Target, the tail completion protein from Paraburkholderia (possibly a single domain of it): MNINPTLSTIENILQYVTNPALGQPTNPDQVAVTEPQPYDPATLGFFLGTGLNLDGESSNTQIIVYLRPPLEDVAQDGVNQVLIYERQPLSDMAGVGETVAVNSQMSVTEMLQAIAGALDVVDDAIAFVTPPEGQPASVQVDAYQSPLYLPGAVTITLNWT

Starting nanobody (VHH), numbered sequentially along the chain: EVQLVESGGGLVEAGGSLRLSCVASGLTFNLYAMAWFRQVPGQEREFVSHISASDGRTYYADSVKGRFTISRDNAKNAMYLQMNELKPDDTAVYYCAASLAYVLDGVNPEDYDFWGQGTQVTVSS

In silico complex, binder last:
């Protein structure tokens, strides 16, 4: 899966949705995605049946894209799209190891956006492990259960200006 | 028909323990992130704890960290809250909630699609 860091998480996923029952074009305000689940080619995945496999044998992730709000369990006869693809951890991003410039005028959200920009990742896909207080020399961010990145905290060095 | 049913509430002395259970029906349980919220009359629902669907990762409100433990048993379609070192301030109606959608930190009630009716926990001083 190719990720465009200038798009939101849902906008990235919708580039790969092919099911016309989810809309043409699919409206990001009308759909949601499940938490990412492990994909194992031997078991054909947890969601019953096959999905669109974007990354072949390197795929490690599956999600369901579905219309919101769910009226019943989405694993039953709902309108959906299963996507199968490879996620990579934040630690593989090219910007890991770069110092991020911040200042005392920034909100916590603005600091997170600056970090996402330096990592070249989607900003709505990461969060602080512990929200920064004062002027720490470093912070940790994690993707948690983002559909775009594998979980795993990374340490980001801050340069207070 | 989706139903979430809480149980295990009751009256307990400060310093005591309770274990809450939430049993789900009408949904594919392992797809859902699960959470506990609590509410005191006249106040908004307060986040207590969240457990993710895929890897069982847990999150806690600062007020309960180290005292409460959330867990799930996908084979039984159940989620639990072990509450230790209970304080009078823990007195509330406790609700279980389920979200099919991915939620980053799960602290907002609006992130949850299905709710139980609640179970009362009362902690006497």
């Amino acid at each position: 899966m190719n990720i465009n860091p200038t798009l939101s998480t849902i906008e990235n996923i919708l580039q790969y949705v092919t099911n016309p029952a989810l809309g043409q074009p699919t409206n990001p305000d009308q759909v949601a995605v499940t938490e990412p689940q492990p994909y194992d080619p031997a078991t054909l995945g947890f969601f019953l049946g096959t999905g669109l496999n974007l990354d072949g044998e390197s795929s490690n992730t599956q999600i369901i894209v579905y219309l919101r709000p769910p009226l019943e369990d989405v694993a039953q006869d709902g309108v959906n799209q299963v996507l199968i693809y490879e996620r990579q951890p934040l630690s593989d991003m090219a910007g890991v190891g770069e110092t991020v410039a911040v200042n005392s005028q920034m909100s916590v959200t603005e600091m997170l956006q600056a970090i996402a920009g330096a990592l070249d990742v989607v900003d709505d896909a990461i969060a602080f492990v512990t929200p920064p207080e004062g002027q720490p020399a470093s912070v940790q961010v994690d993707a948690y259960q983002s559909p775009l990145y594998l979980p795993g905290a990374v340490t980001i060095t801050l340069n207070w200006t | 028909e989706v139903q979430l049913v809480e149980s295990g509430g009751g009256l307990v002395e400060a310093g005591g323990s309770l274990r809450l259970s939430c049993v789900a029906s009408g949904l594919t349980f392992n797809l859902y992130a699960m959470a506990w919220f609590r509410q005191v009359p006249g106040q908004e629902r307060e986040f207590v704890s969240h457990i993710s669907a895929s890897d069982g990762r847990t999150y806690y409100a600062d007020s309960v960290k180290g005292r409460f433990t959330i867990s799930r048993d996908n084979a039984k379609n159940a989620m639990y809250l072990q509450m230790n070192e209970l304080k009078p301030d823990d007195t509330a109606v406790y609700y279980c909630a389920a979200s099919l959608a991915y939620v980053l930190d799960g602290v907002n009630p609006e992130d949850y699609d299905f709710w139980g009716q609640g179970t009362q926990v009362t902690v006497s001083s």

All structures and changes in binding described here are computational predictions, and none has been confirmed by measurement.

## Mutant 1: Ser52Asp

With Ser52Asp in the nanobody's CDR2, predicted binding stays put. Ser52 only grazes target Glu35 and Gln145. Aspartate packs against Glu35 but brings a like charge close to it, so the two effects may cancel. The starting design remains the parent sequence.

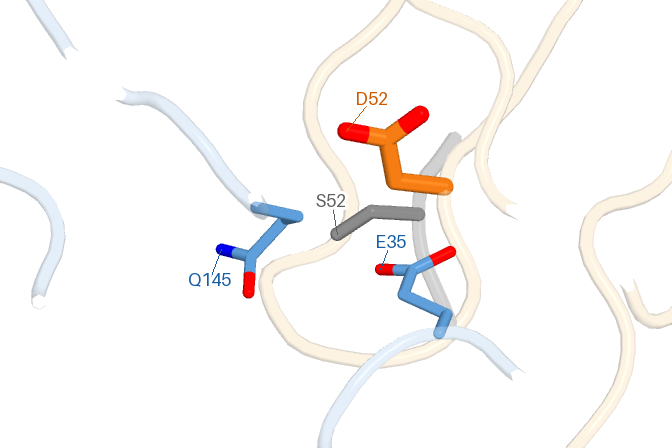
Ser52Asp near target Glu35 and Gln145, with the old side chain in gray, the new one in orange and target residues in blue. Only one of the repeated predictions is pictured each time, with dashes for its possible hydrogen bonds; the text goes by what most predictions agree on, which may be fewer bonds.

## Mutant 2: Thr28His and Ala53Arg

Due to Thr28His in CDR1 and Ala53Arg in CDR2, the predicted interaction is undermined. In the parent sequence, Thr28 hydrogen-bonds to target Asp73 through both backbone and side chain, while Ala53 packs against target Glu35 and bonds to it through its backbone. The mutant cannot be placed reliably on the target. The larger side chains may fit poorly, but neither can be blamed individually, and both are dropped.

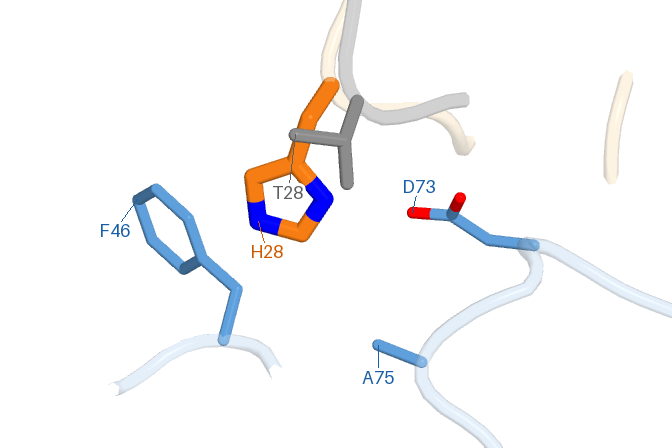
Thr28His beside target Phe46, Asp73 and Ala75.

## Mutant 3: Asn30Gly

Between the parent sequence and the CDR1 mutant Asn30Gly, neither is predicted to be the better binder. Asn30 makes marginal contact with target Gln37, whereas glycine forms a backbone hydrogen bond to it. The side chain appears to contribute little, and the substitution is not retained.

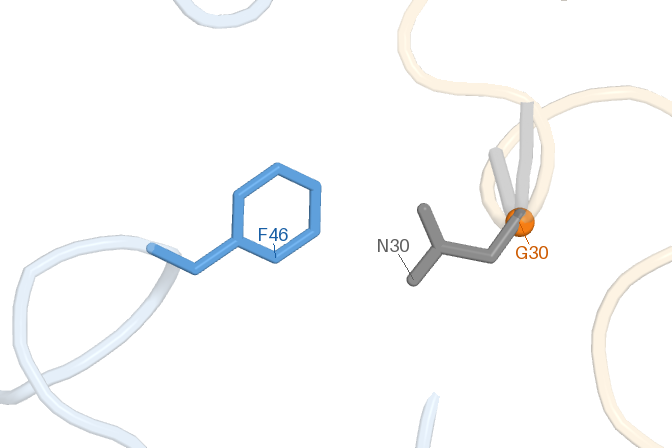
Asn30Gly near target Phe46.

## Mutant 4: Ala33Asn

The Ala33Asn substitution in CDR1 reduces predicted affinity. Alanine scarcely reaches target Glu35, while asparagine hydrogen-bonds to it. Nanobody Ser52 and Ser54 also gain contacts with Glu35, but nanobody Tyr102 stops packing on target Pro147. The added bonds may not repay the cost of crowding this site, and Ala33 stays.

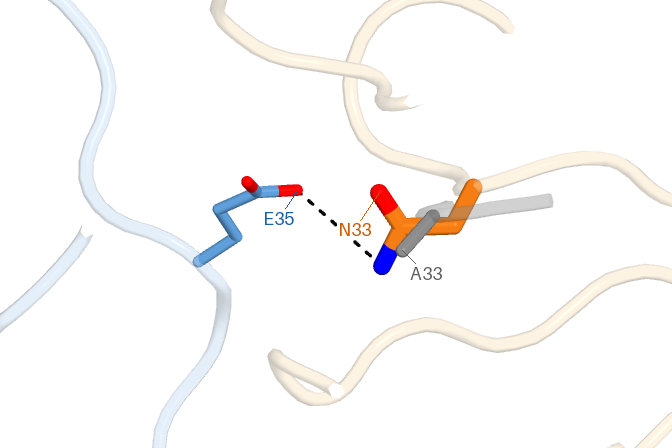
Ala33Asn beside target Glu35.

## Mutant 5: Ser54Gly and Leu104Lys

The mutant combining Ser54Gly in CDR2 with Leu104Lys in CDR3 is predicted to bind better than the parent sequence. Glycine keeps the backbone hydrogen bond to target Glu35 but gives up serine's bonds to Glu35, Gln145 and the Pro36 backbone. Lysine preserves leucine's packing on target Ala127 and adds a hydrogen bond to the Ile126 backbone, while nanobody Ser52 now packs on target Gln145.

A long side chain ending in an amine is well suited to reaching a backbone carbonyl, although this comparison cannot separate the two substitutions. Both enter the parent sequence.

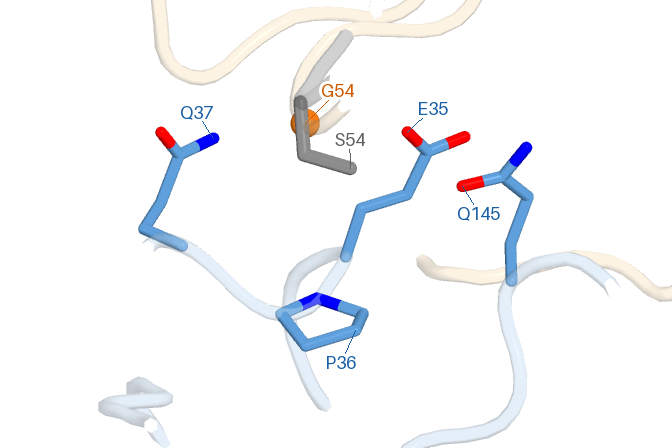
Ser54Gly among target Glu35, Pro36, Gln37 and Gln145.

## Mutant 6: Thr28Val

For Thr28Val in CDR1, the computed effect on binding is unfavorable. Valine is similar to threonine in shape but has a methyl in place of the hydroxyl. It packs on target Phe46 and loses the hydrogen bond to Asp73, suggesting that the polar contact is worth more than the hydrophobic one. Thr28 is kept.

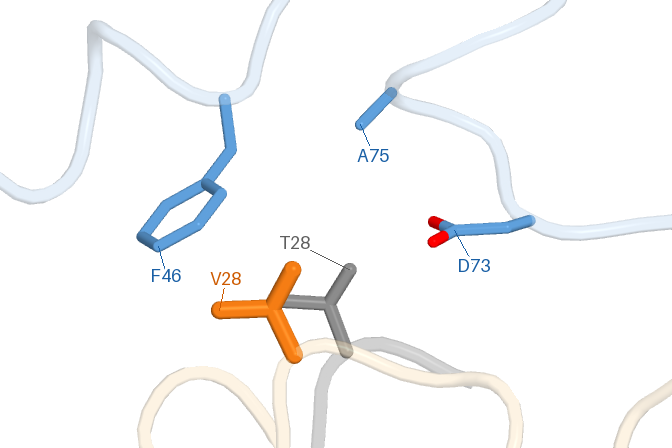
Thr28Val beside target Phe46, Asp73 and Ala75.

## Mutant 7: Tyr32Phe

When Tyr32Phe is introduced into CDR1, predicted binding goes down. Tyr32 hydrogen-bonds to target Asp73 in the starting design, but it has no stable target contact in the current parent sequence, and phenylalanine has none either. Nanobody Ala53 loses its packing on target Glu35, but the contacts offer no direct explanation. The substitution is discarded.

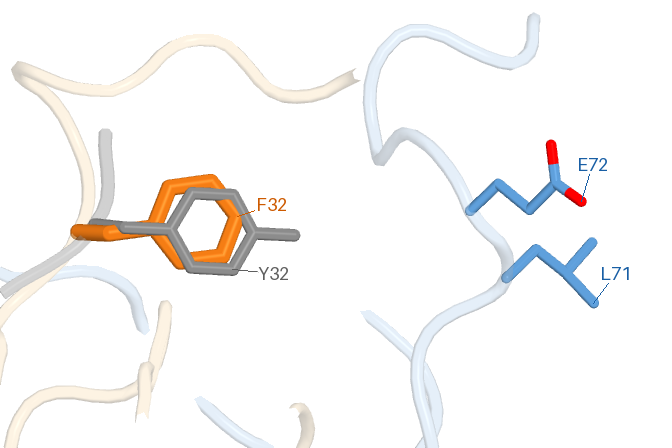
Tyr32Phe near target Leu71 and Glu72.

## Mutant 8: Tyr102Gly

Owing to Tyr102Gly in CDR3, the modelled interaction is weakened. Tyrosine packs against target Val33, Glu35, Gln145, Ser146 and Pro147, and its backbone hydrogen-bonds to that of Val33. Glycine merely brushes this surface. Nanobody Ser52 also loses its packing on Gln145, and Lys104 its bond to target Ile126.

New contacts from nanobody Leu100 to target Glu35 and from Phe114 to target Pro70 do not compensate. The ring probably both covers this patch and steadies CDR3, and Tyr102 is retained.

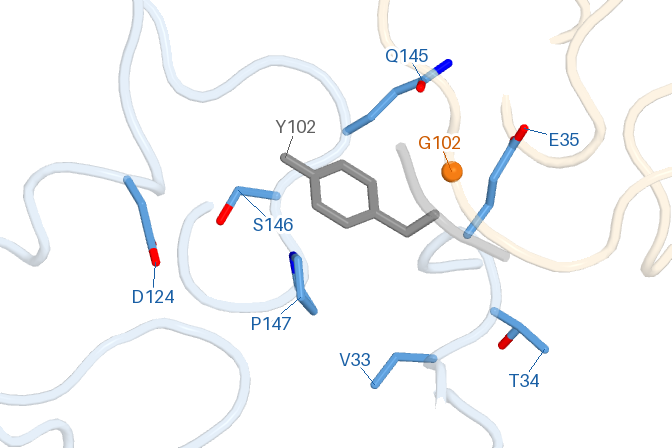
Tyr102Gly against target Val33, Glu35, Gln145, Ser146 and Pro147.

## Mutant 9: Leu100Pro

Of the parent sequence and the CDR3 mutant Leu100Pro, the better predicted binder is the mutant. Leucine packs on target Thr34, Tyr66 and Val74. Proline keeps the latter two contacts and forms a backbone-to-backbone hydrogen bond with Glu35, necessarily through its carbonyl because it has no amide hydrogen. Its ring may hold the loop in a shape suited to binding.

Elsewhere, nanobody Tyr32 gains packing on target Asp73 and a bond to the Val74 backbone, and nanobody Asp55 packs on target Gln145. Ser52 loses its packing on Gln145, and nanobody Arg57 loses a salt bridge to target Asp142. Pro100 joins the parent sequence.

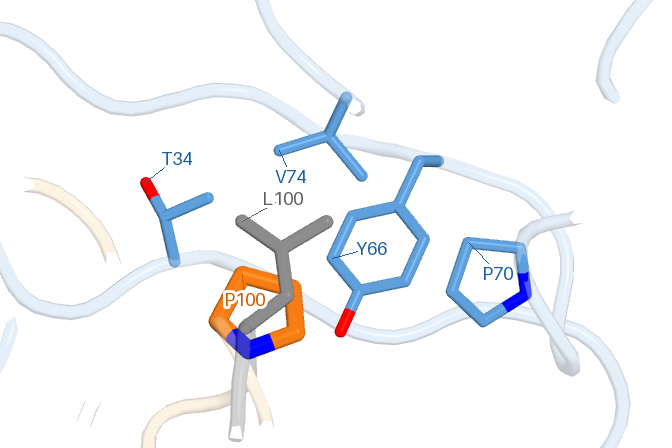
Leu100Pro among target Thr34, Tyr66, Pro70 and Val74.

## Mutant 10: Tyr32Phe and Lys104Thr

Together, Tyr32Phe in CDR1 and Lys104Thr in CDR3 reduce predicted affinity. Tyr32 now packs on target Asp73 and hydrogen-bonds to both it and the Val74 backbone, whereas phenylalanine, lacking the hydroxyl, only skims Asp73. The short threonine loses lysine's bond to target Ile126 and finds no lasting contact. The decline is consistent with mutant 7, but each substitution's share is unresolved. Neither is kept.

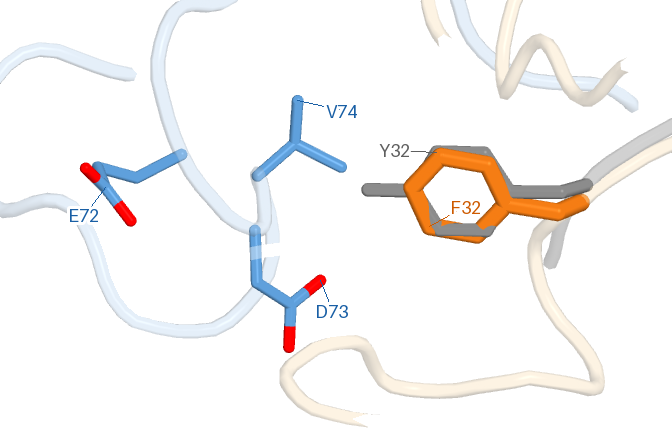
Tyr32Phe beside target Glu72, Asp73 and Val74.

## Mutant 11: Tyr32Asn

Compared with the parent sequence, the Tyr32Asn mutant is predicted to bind about equally well. Asparagine keeps none of tyrosine's contacts with target Asp73 and Val74. Nanobody Tyr102 gains packing on target Val33, while Asp55 loses a hydrogen bond to target Gln145.

Lost hydrogen bonds alone therefore cannot explain the phenylalanine results. One possibility is that this position, next to an acidic loop, prefers a side chain with a polar group. Tyr32 remains in place.

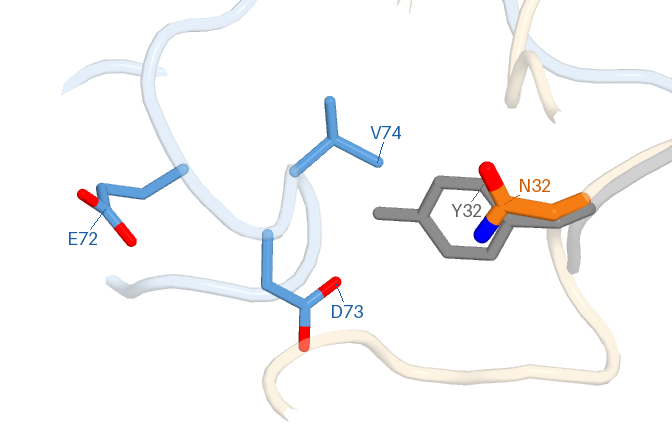
Tyr32Asn beside target Glu72, Asp73 and Val74.

## Mutant 12: Lys104Gln

For Lys104Gln in CDR3, the computed effect on binding is neutral. Glutamine loses the hydrogen bond to the target's Ile126 backbone and only lightly contacts Asp124 and Ala127. Neither that bond nor the positive charge appears essential, so a long polar side chain may be enough. The parent sequence keeps Lys104.

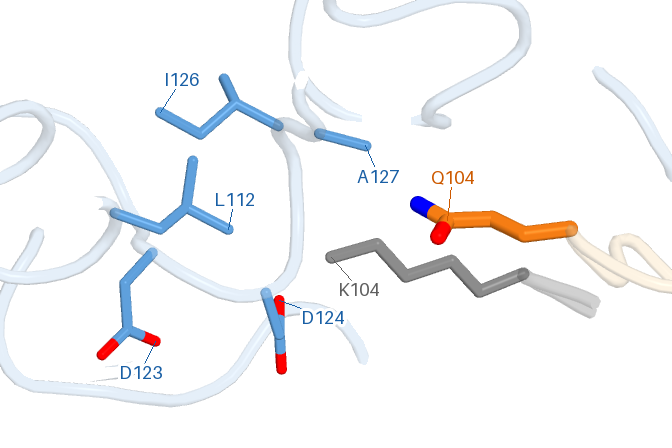
Lys104Gln near target Asp123, Asp124, Ile126 and Ala127.

## Mutant 13: Gly26Arg

With Gly26Arg in CDR1, predicted binding holds steady. Both residues make only glancing contact with target Asp73, and arginine forms no salt bridge. Nanobody Tyr102 loses its backbone bond to target Val33 and its packing on Ser146 and Pro147, and it is unclear why this carries no evident cost. The substitution is not adopted.

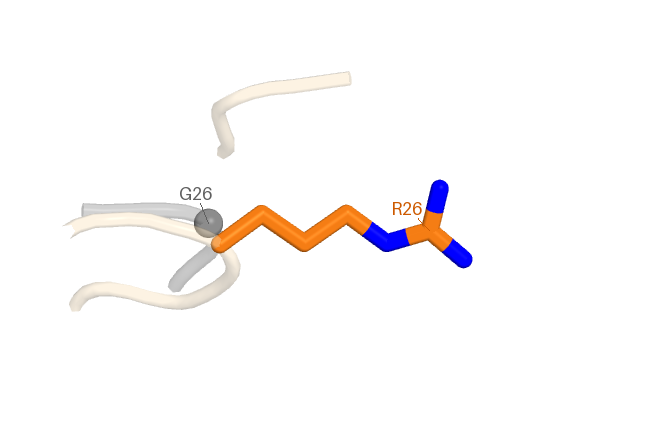
Gly26Arg, with no target residue close enough to be drawn.

## Mutant 14: Gly54Ser

Due to Gly54Ser, which restores the original CDR2 residue, the predicted interaction is reinforced. Serine keeps the backbone hydrogen bond to target Glu35 and adds one from its hydroxyl, a good donor for a carboxylate. Nanobody Asp55 loses its bond to target Gln145.

This result suggests that the gain in mutant 5 comes from Leu104Lys, although the background now also contains Pro100. Ser54 returns to the parent sequence.

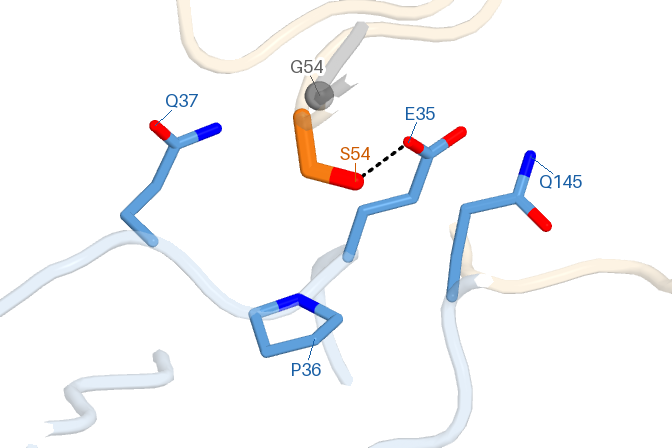
Gly54Ser among target Glu35, Pro36, Gln37 and Gln145.

## Mutant 15: Asn30Ser

Neither the parent sequence nor the CDR1 mutant Asn30Ser is predicted to bind better than the other. Both residues hydrogen-bond to target Gln37 through the backbone. As with glycine earlier, the side chain seems to matter little, and Asn30 is kept.

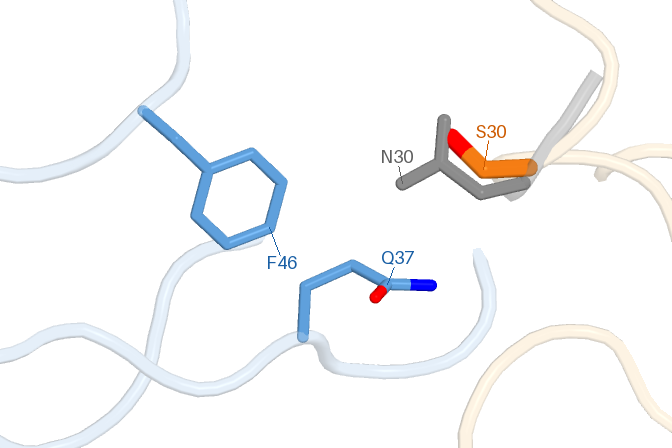
Asn30Ser near target Gln37 and Phe46.

## Mutant 16: Ala53Ser and Asp111Glu

The pair Ala53Ser in CDR2 and Asp111Glu in CDR3 is neutral with respect to predicted affinity. Serine retains the backbone bond to target Glu35 and trades alanine's packing for hydrogen bonds to Glu35 and Gln37. Glu111 forms a backbone bond to target Arg68, where Asp111 has no persistent contact. Meanwhile, nanobody Asn30 and Lys104 lose their bonds to target Gln37 and Ile126, respectively. Gains and losses may balance, and neither substitution is carried forward.

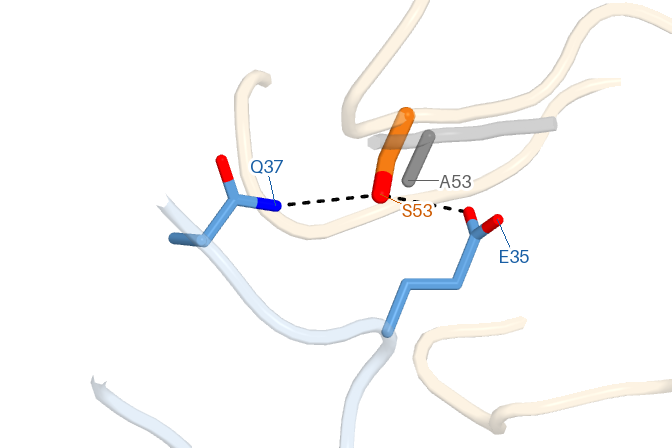
Ala53Ser beside target Glu35 and Gln37.

## Final design and target preferences

The best design overall is mutant 14: EVQLVESGGGLVEAGGSLRLSCVASGLTFNLYAMAWFRQVPGQEREFVSHISASDGRTYYADSVKGRFTISRDNAKNAMYLQMNELKPDDTAVYYCAASPAYVKDGVNPEDYDFWGQGTQVTVSS

It differs from the starting nanobody only by Leu100Pro and Leu104Lys. It is predicted to bind far better, with a confidently modelled interface.

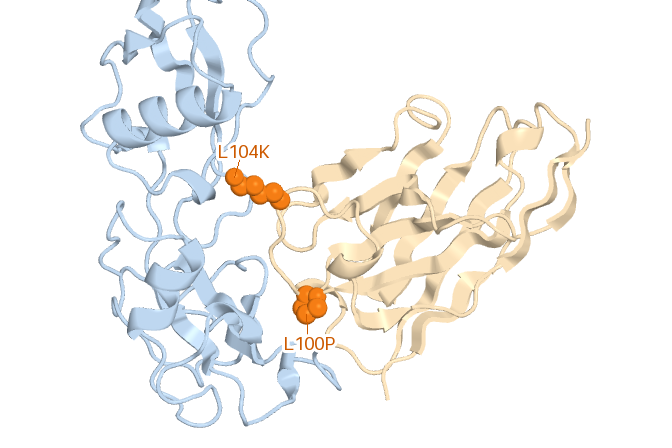
The final complex, with the target in pale blue, the nanobody in pale orange and the side chains that differ from the start as orange spheres.

The predictions favor hydroxyl donors against two acidic loop residues of the target, with nanobody Thr28 at Asp73 and Ser54 at Glu35. In CDR3, they favor proline at position 100, packed on target Tyr66 and Val74, and the large ring of Tyr102 across Glu35 and the Gln145 to Pro147 loop. Position 104 appears to suit a long polar residue, with lysine reaching the backbone of target Asp124 and Ile126 and glutamine faring similarly.

Nanobody Leu31 adds hydrophobic packing on target Phe46, Phe47 and Ala75, although this position is untested. Position 32 accepts tyrosine or asparagine, and positions 26, 30 and 52 tolerate the substitutions tried without benefit.

The changes to avoid, according to the predictions, are valine at 28, phenylalanine at 32, asparagine at 33, glycine at 102 and the bulky pairing of His28 with Arg53. Extra hydrogen bonds are not sufficient in themselves, and they seem most useful when they leave the surrounding packing intact.